The surface that the binder covered on this ArsR family transcriptional regulator, from unclassified Candidatus Omnitrophota, took in parts of two helices, the loop between them, and a neighboring pair of strands with their connecting turn. It mixed exposed aromatic and aliphatic side chains with charged groups and accessible backbone. Nothing was tested at the bench, and all structures and binding outcomes were computed.

The target sequence, possibly a single domain of the protein, was: MIKRNIFVKIKNDPVLLKIVKFFHENPSCIDSAENISKWIGEELKTVRKKLDYLVKKKVINKDKTYLAEAYSYTQDKELMEKIARFMEGLQNE

The binder, an 86-residue miniprotein, started as: QSRAEQLARREAVAEFRRLGEELDEAVRNSGDRERYDVANRLLKAGFRVARYAEEAGSPTPDEREALPLARGYLEYHDALSERMRQ

Co-folded model of the target and the binder:
């Protein structure tokens, strides 16, 4: 269900970590890559690439309609709980 | 399109409108954190309305009325996000 190797990649990639932290702290958030890049203070091209990686791993959902393109957090409760435990583990380091 | 699909599309518009009213209330009576939380839920509902209209190939009358509002809420959400980051 949860792929342990994704958390190793998130821990070792500062931009992935910032994105996951942002959604963990704002689980209702839906926003563009541009706005997320402004929230976390990282380059747009990098953030878009990392968001698309997280979409592939199902941590993030991507919505694209003629209104806009946006990203939101997983609604998989088990995955959200695993991410919460991962984030708590980082705080204890 | 099936009756189930027609119902889902109507329910999506209804939820979007309900959340629009909730945002209007939050704008009048709450701070930016609550406004942001409601705006996030409202925008998700707006995306769902847009997706139904796109998948069906044309909007229903209710969707056609709702979609310009969804665009306005997207602009509000962007402005609110910018304010909160400062």
């Amino acid at each position: 269900m949860i792929k342990r190797n994704i958390f190793v990649k998130i821990k070792n990639d500062p931009v992935l970590l910032k994105i996951v932290k942002f959604f963990h702290e704002n689980p209702s958030c839906i926003d563009s890559a541009e706005n997320i890049s402004k929230w976390i203070g990282e380059e747009l091209k990098t953030v878009r690439k990392k968001l698309d990686y997280l979409v592939k791993k199902k941590v993030i959902n991507k919505d694209k309609t003629y209104l806009a393109e946006a990203y939101s957090y997983t609604q998989d409760k088990e995955l959200m709980e695993k991410i919460a435990r991962f984030m708590e583990g980082l705080q204890n380091e | 399109q099936s009756r189930a699909e027609q119902l889902a599309r109507r329910e999506a518009v209804a939820e979007f409108r309900r959340l629009g009213e909730e945002l209007d209330e939050a704008v009048r009576n709450s701070g930016d954190r609550e406004r942001y939380d409601v705006a996030n839920r409202l925008l998700k509902a707006g995306f769902r309305v847009a997706r139904y209209a796109e998948e069906a190939g044309s909007p229903t009358p209710d969707e056609r009325e709702a979609l310009p509002l969804a665009r306005g809420y997207l602009e509000y959400h962007d402005a609110l996000s910018e304010r909160m980051r400062q």

The binder met the target with its second and third helices. At one end, its Tyr36, Ser81, Met84 and Arg85 gathered around the target's Trp39. In the middle, its Asn40, Leu43, Lys44 and Phe47 lay along the target's loop at Ser28 to Ile30, while the far end reached the target's Asp63 to Ala70. Each variant was compared with the baseline, meaning the best design up to that point.

His77Gly, in the binder's third helix, was predicted to bind the target more loosely. The histidine had rested against the target's Asp31, whereas glycine made no lasting contact, and the binder's Asn40 also lost its hydrogen bond to the backbone of the target's Ile30. Removing the ring probably left this loop less well supported, although glycine's low helix propensity may have contributed.

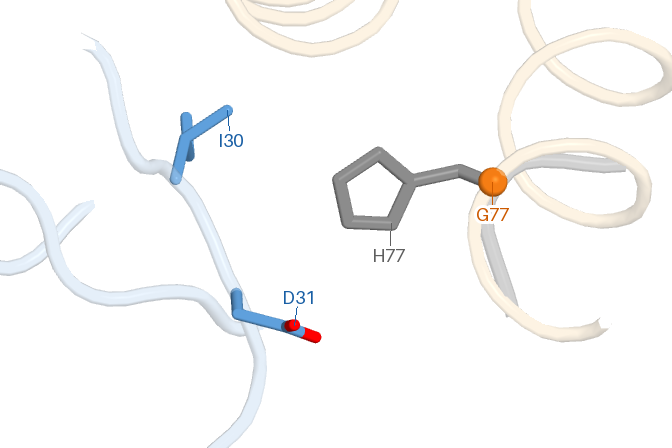
His77Gly beside the target's Ile30 and Asp31, with the old side chain in gray, the new one in orange and the target's residues in blue. Each close-up shows one of several predicted models, with close polar atoms joined by dashes; the text follows the consensus of the predictions, so the two can differ.

After Ala53Met, in the second helix, modelled binding moved neither up nor down. Alanine had only grazed the target's Tyr66, and the longer methionine found no steady partner. The binder's Leu67 and Arg71 lost their contacts with the target's Tyr66 and Leu67, respectively, at no evident cost. The baseline was kept.

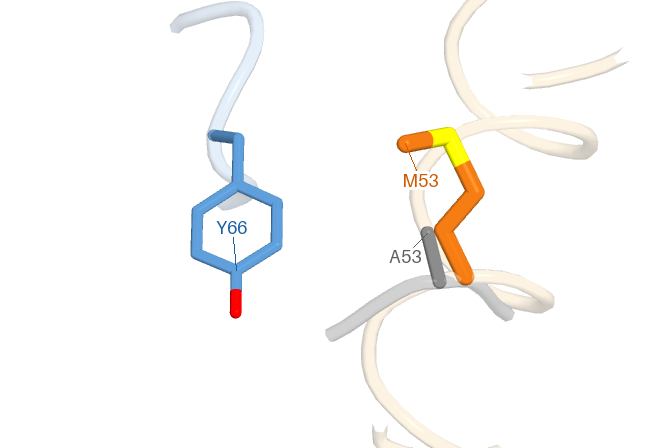
Ala53Met near the target's Tyr66.

The Tyr36Met variant, also in the second helix, roughly tied with the baseline on predicted affinity. Tyrosine had leaned on the target's Trp39, and methionine gave up that contact. Elsewhere, the binder's Ser81 gained a hydrogen bond to Trp39, and its Asn40 traded the hydrogen bond to the target's Ile30 backbone for packing against that residue. These shifts may have offset one another, and the tyrosine stayed.

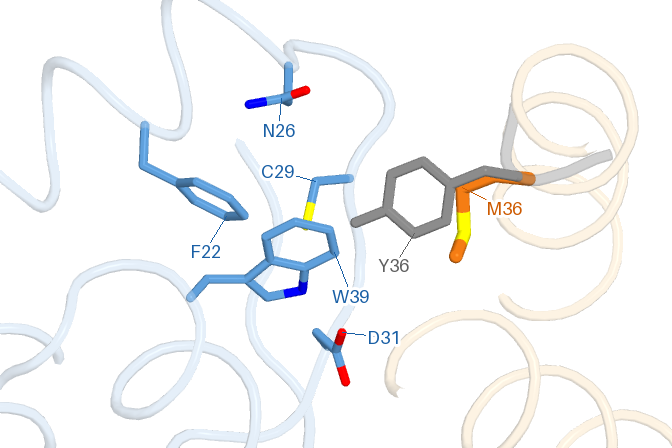
Tyr36Met with the target's Phe22, Asn26, Cys29, Asp31 and Trp39.

With Ser81Arg in the third helix, the binder was expected to underperform the baseline by a wide margin. Serine had touched only the target's Trp39, while arginine also reached Asn35 and formed a salt bridge with Asp31. However, the binder's Tyr36 came away from Trp39, and its Arg85 no longer sat as close to the target's Lys38. The bulky side chain probably forced a poorer fit that the new ion pair could not repay.

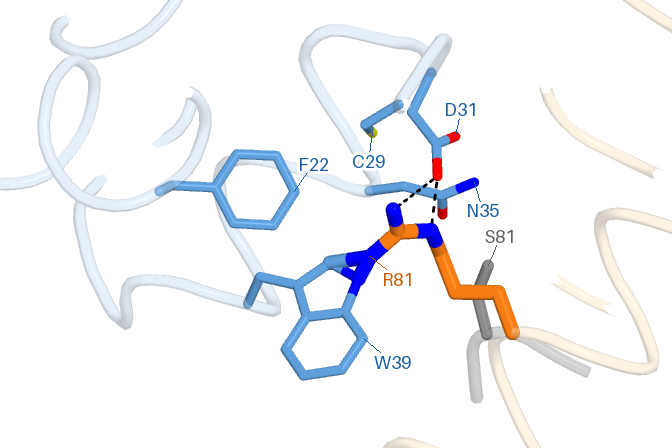
Ser81Arg among the target's Phe22, Cys29, Asp31, Asn35 and Trp39.

Asn40Arg, in the second helix, appeared in the model to impair binding severely. Asparagine had fitted against the target's Ser28 and Cys29 and hydrogen-bonded to the backbone of Ile30. With arginine, the binder could not be placed reliably, so there were no new contacts to interpret. A short amide suits a close approach to backbone, and a long, charged side chain plausibly did not fit.

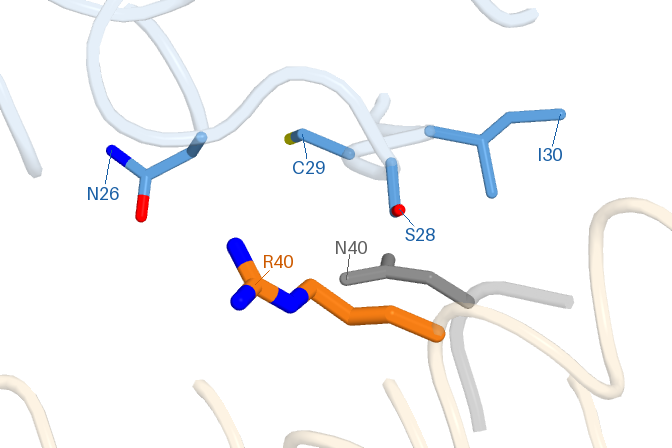
Asn40Arg by the target's Asn26, Ser28, Cys29 and Ile30.

Ser81Gly was predicted to bind the target more tightly. Glycine only brushed the target's Trp39, where serine had pressed against it, but the binder's neighboring Glu82 gained a salt bridge with the target's Lys38. Glycine usually costs a helix some stability, yet here the missing side chain may have let the third helix settle more favorably, a reading consistent with the arginine result. This variant became the baseline.

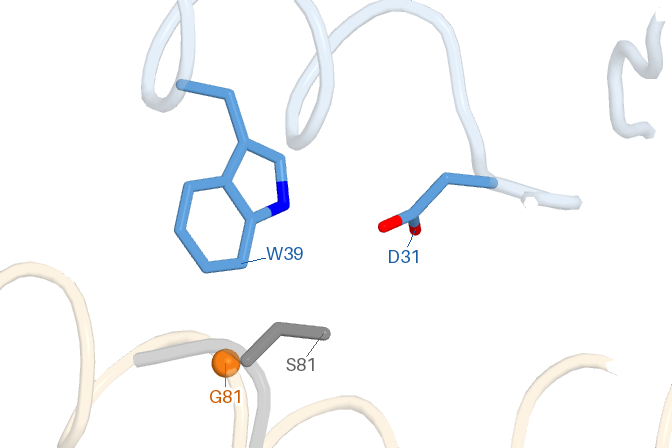
Ser81Gly with the target's Asp31 and Trp39.

After Arg85Val, near the end of the third helix, computed binding moved downward. Arginine had lain against the target's Lys38 and Trp39, despite bringing its positive charge near that of the lysine. Valine removed the like-charge pairing and still touched both residues. The loss suggested that arginine's long chain and flat guanidinium group offered packing worth more than any repulsion.

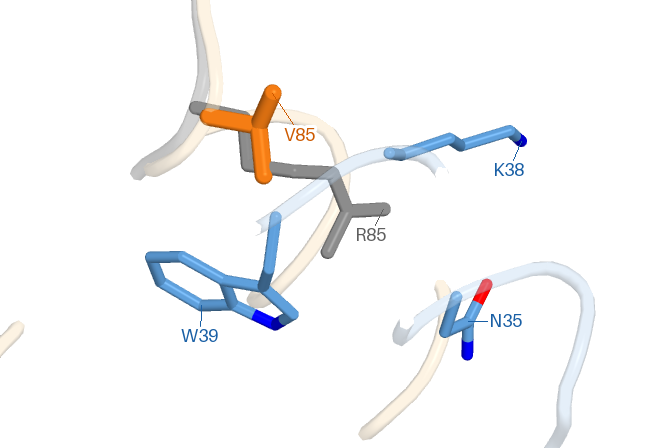
Arg85Val facing the target's Asn35, Lys38 and Trp39.

The Arg51Lys variant, in the second helix, came out about level with the baseline on predicted affinity. Both side chains formed a salt bridge with the target's Asp63. A positive charge on a flexible arm seemed sufficient here, and with nothing gained, arginine remained.

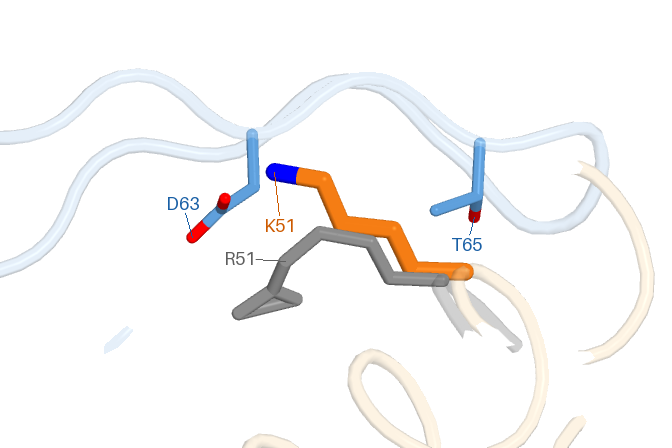
Arg51Lys beside the target's Asp63 and Thr65.

With Arg85His in place, the modelled binder fell far short of the baseline. Histidine kept arginine's contacts with the target's Lys38 and Trp39 and added a hydrogen bond to the Lys38 backbone, while the binder's His77 gained one to the backbone of the target's Ile30. These contacts did not explain the loss. As with valine, a shorter, less adaptable side chain may have been a poor substitute.

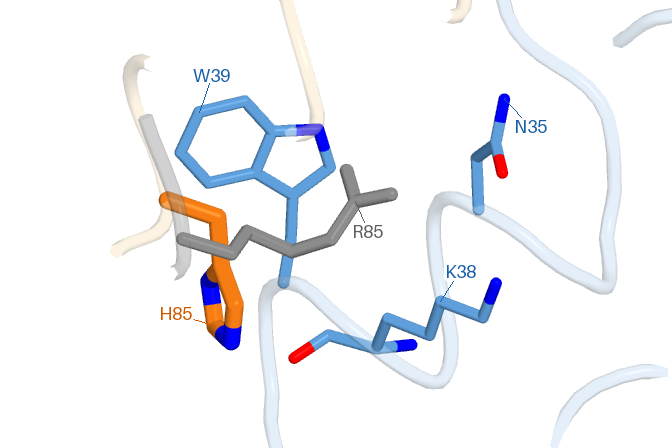
Arg85His with the target's Asn35, Lys38 and Trp39.

Arg33Lys, early in the second helix, appeared to have little effect on predicted binding. Lysine donated a hydrogen bond to the target's Asn26, just as arginine had. Either long donor evidently served, and the baseline stood.

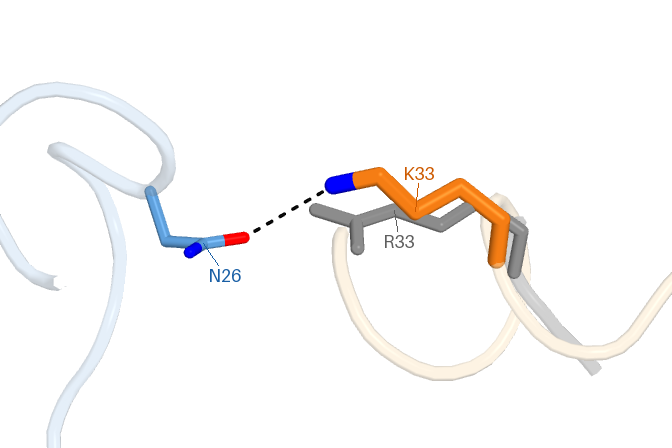
Arg33Lys next to the target's Asn26.

Arg85Glu was predicted to bind the target far more loosely. On charge alone, glutamate might have seemed a better neighbor than arginine for the target's Lys38, but the model gave no trustworthy arrangement of the complex. The cause could not be read from contacts, though a carboxylate would be a poor replacement for arginine against the face of the target's Trp39.

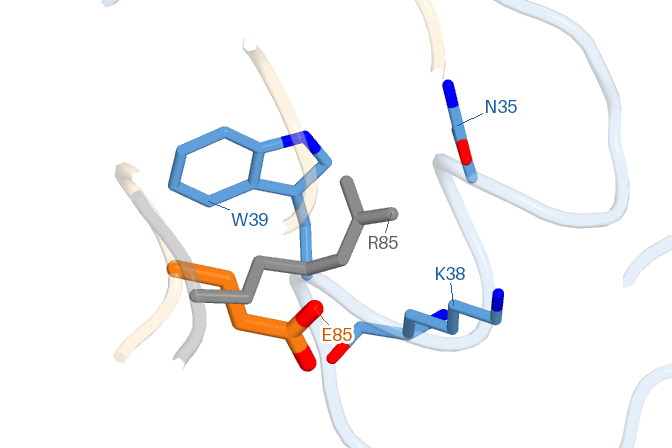
Arg85Glu near the target's Asn35, Lys38 and Trp39.

After Leu74Val, in the third helix, modelled binding stayed about where it was. Leucine had made only glancing contact with the target's Leu67 and Ala68, and the shorter valine made none that persisted. The position seemed to contribute little directly, and leucine was retained.

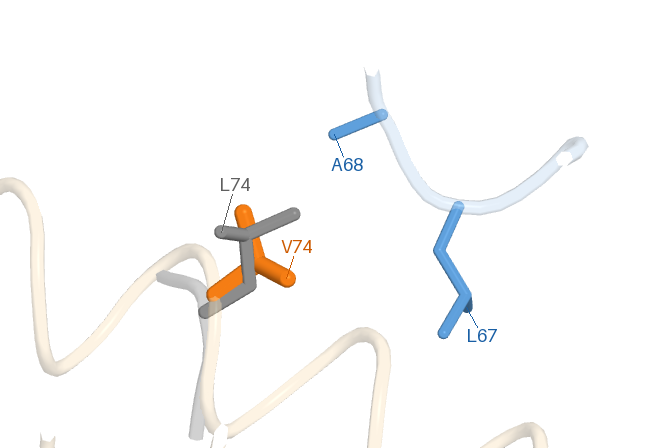
Leu74Val opposite the target's Leu67 and Ala68.

The Arg85Tyr variant lost heavily to the baseline on predicted affinity. Tyrosine, like arginine, lay against the target's Lys38 and Trp39, but the salt bridge from the binder's Glu82 to Lys38 disappeared. The rigid ring may have disturbed that pairing. Across the substitutions at position 85, the likeliest common lesson was that none reproduced arginine's combination of reach, flexibility and a cationic group beside an aromatic ring.

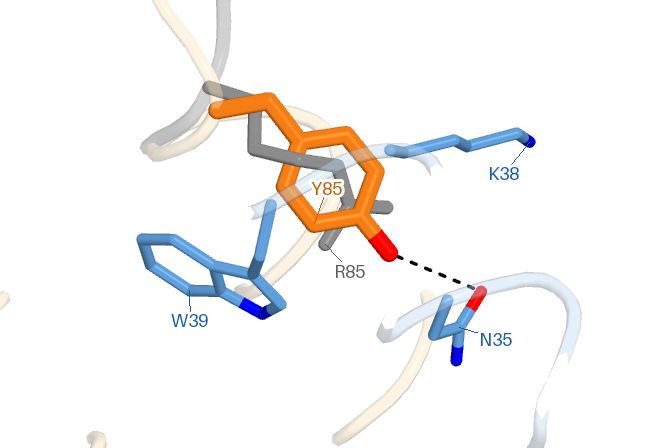
Arg85Tyr against the target's Asn35, Lys38 and Trp39.

With Tyr36Trp in place, the binder was expected to outbind the baseline. Tyrosine had reached only the target's Trp39, whereas the larger indole also covered Phe22, Asn26 and Cys29. Around it, the binder's Asp37 and Asn40 gained hydrogen bonds to the target's Ser28, and its His77 gained one to the target's Ile30 backbone. The broad ring probably filled a largely hydrophobic patch that neither tyrosine nor methionine had fully used, steadying the adjacent loop contacts. This mutation joined Ser81Gly in the new baseline.

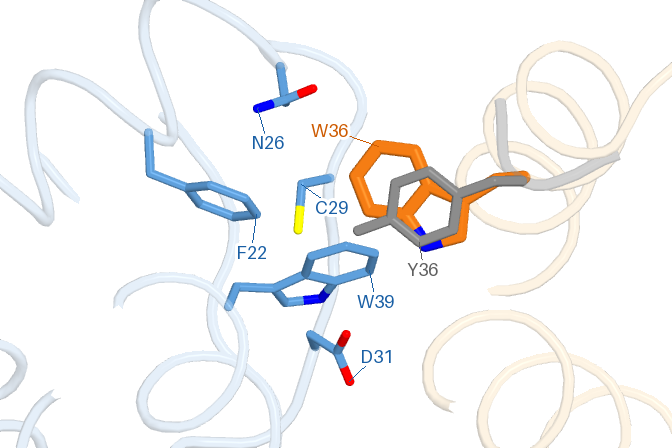
Tyr36Trp among the target's Phe22, Asn26, Cys29, Asp31 and Trp39.

Gly81Ser, which restored the starting residue, appeared in the model to impair binding. Serine again made fuller contact with the target's Trp39, but the binder's Glu82 lost its salt bridge to the target's Lys38, and its His77 lost the hydrogen bond to the Ile30 backbone. Glycine's advantage therefore held with either tyrosine or tryptophan at binder position 36.

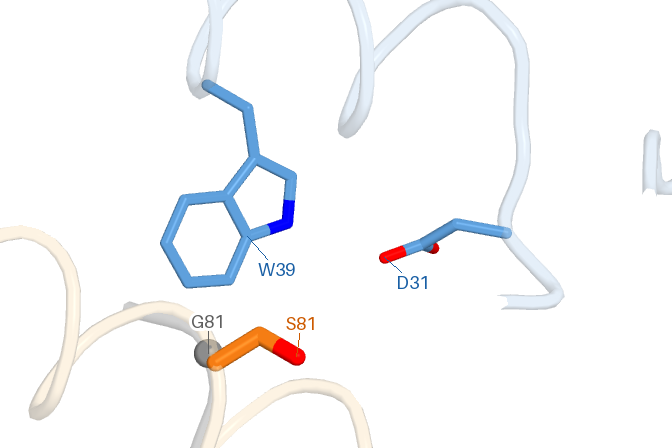
Gly81Ser by the target's Asp31 and Trp39.

Gly81Val was predicted to bind the target much more loosely. Valine pressed on the target's Asn35 and Trp39, where glycine had made scarcely any contact. Meanwhile, the hydrogen bonds from the binder's Asp37 and Asn40 to the target's Ser28 vanished, as did that from its His77 to the Ile30 backbone. Together with serine and arginine, this suggested that a side chain here acted as a wedge, gaining local contact at the expense of the wider fit.

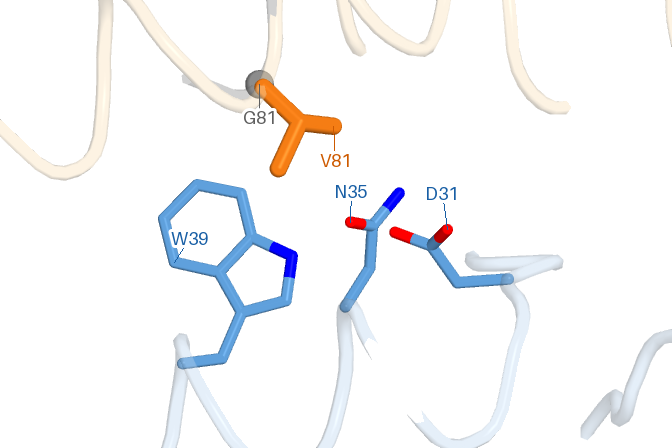
Gly81Val with the target's Asp31, Asn35 and Trp39.

After Trp36Gln, computed binding moved downward. Glutamine only skimmed the target's Trp39 and gave up the indole's contacts with Phe22, Asn26 and Cys29. The binder also lost the hydrogen bonds from its Arg33 to the target's Asn26 and from its Asn40 to the Ile30 backbone. A slim polar side chain apparently could not cover this patch, and tryptophan stayed.

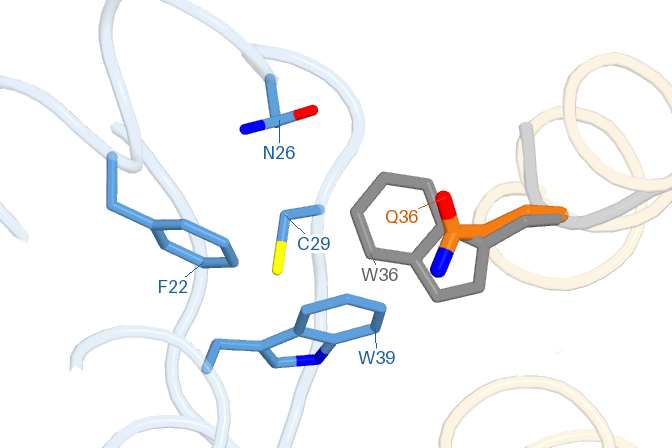
Trp36Gln beside the target's Phe22, Asn26, Cys29 and Trp39.

The Arg71Lys variant, in the third helix, essentially tied with the baseline on predicted affinity. Arginine had rested on the target's Leu67, which lysine hardly reached, and the binder's Asn40 lost its hydrogen bond to the target's Ser28. Neither contact seemed decisive in this setting, and the mutation was not carried forward.

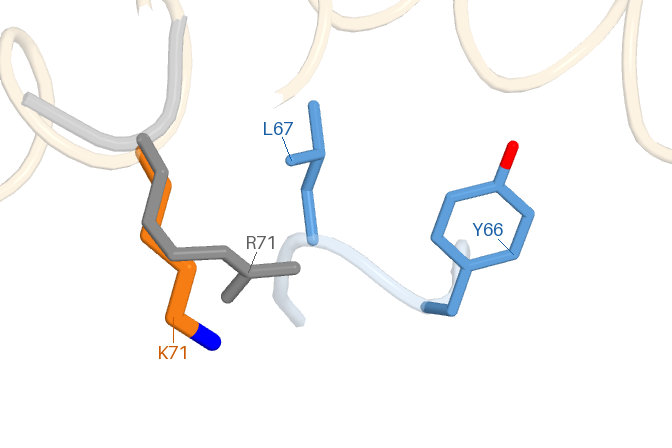
Arg71Lys near the target's Tyr66 and Leu67.

The best design overall was Tyr36Trp/Ser81Gly, which had a confidently modelled interface and was predicted to bind far better than the starting design.

Its sequence was: QSRAEQLARREAVAEFRRLGEELDEAVRNSGDRERWDVANRLLKAGFRVARYAEEAGSPTPDEREALPLARGYLEYHDALGERMRQ

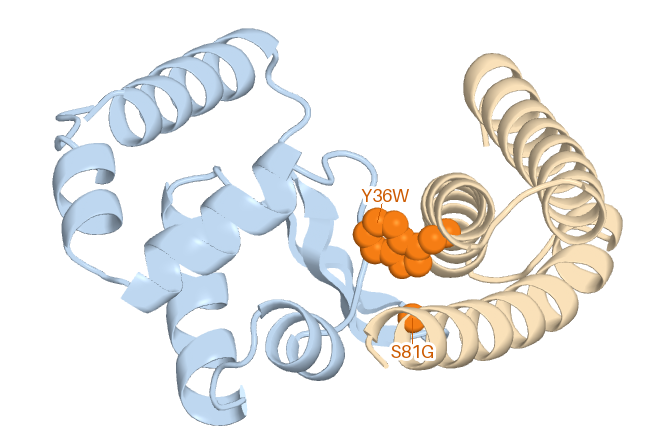
The whole final complex, with the target in pale blue, the binder in pale orange and the side chains that differ from the start as orange spheres.

Taken together, the predictions favored careful sizing around the target's Trp39. Binder position 36 did best with a broad aromatic ring, tryptophan, spanning the target's Phe22, Asn26, Cys29 and Trp39. Position 81 did best with glycine, which apparently left room for Glu82 to pair with the target's Lys38. Position 85 favored arginine despite the nearby like charge. Along the target's Ser28 to Asp31 loop, the predictions favored keeping the compact hydrogen-bonding side chains of the binder's Asn40 and His77.

Elsewhere, arginine or lysine served equally at binder position 51, opposite the target's Asp63, and at position 33, opposite its Asn26, while positions 53, 71 and 74 tolerated the substitutions tried. The binder's Leu43 and Phe47 supplied hydrophobic cover for the target's Ile30, and its Ala50 and Glu54 met the turn around Tyr66, but their preferences went untested. The changes that the predictions disfavored were bulk at 81, arginine at 40, glycine at 77, glutamine in place of tryptophan at 36, and every replacement tried for Arg85, even when a change offered a new hydrogen bond or salt bridge.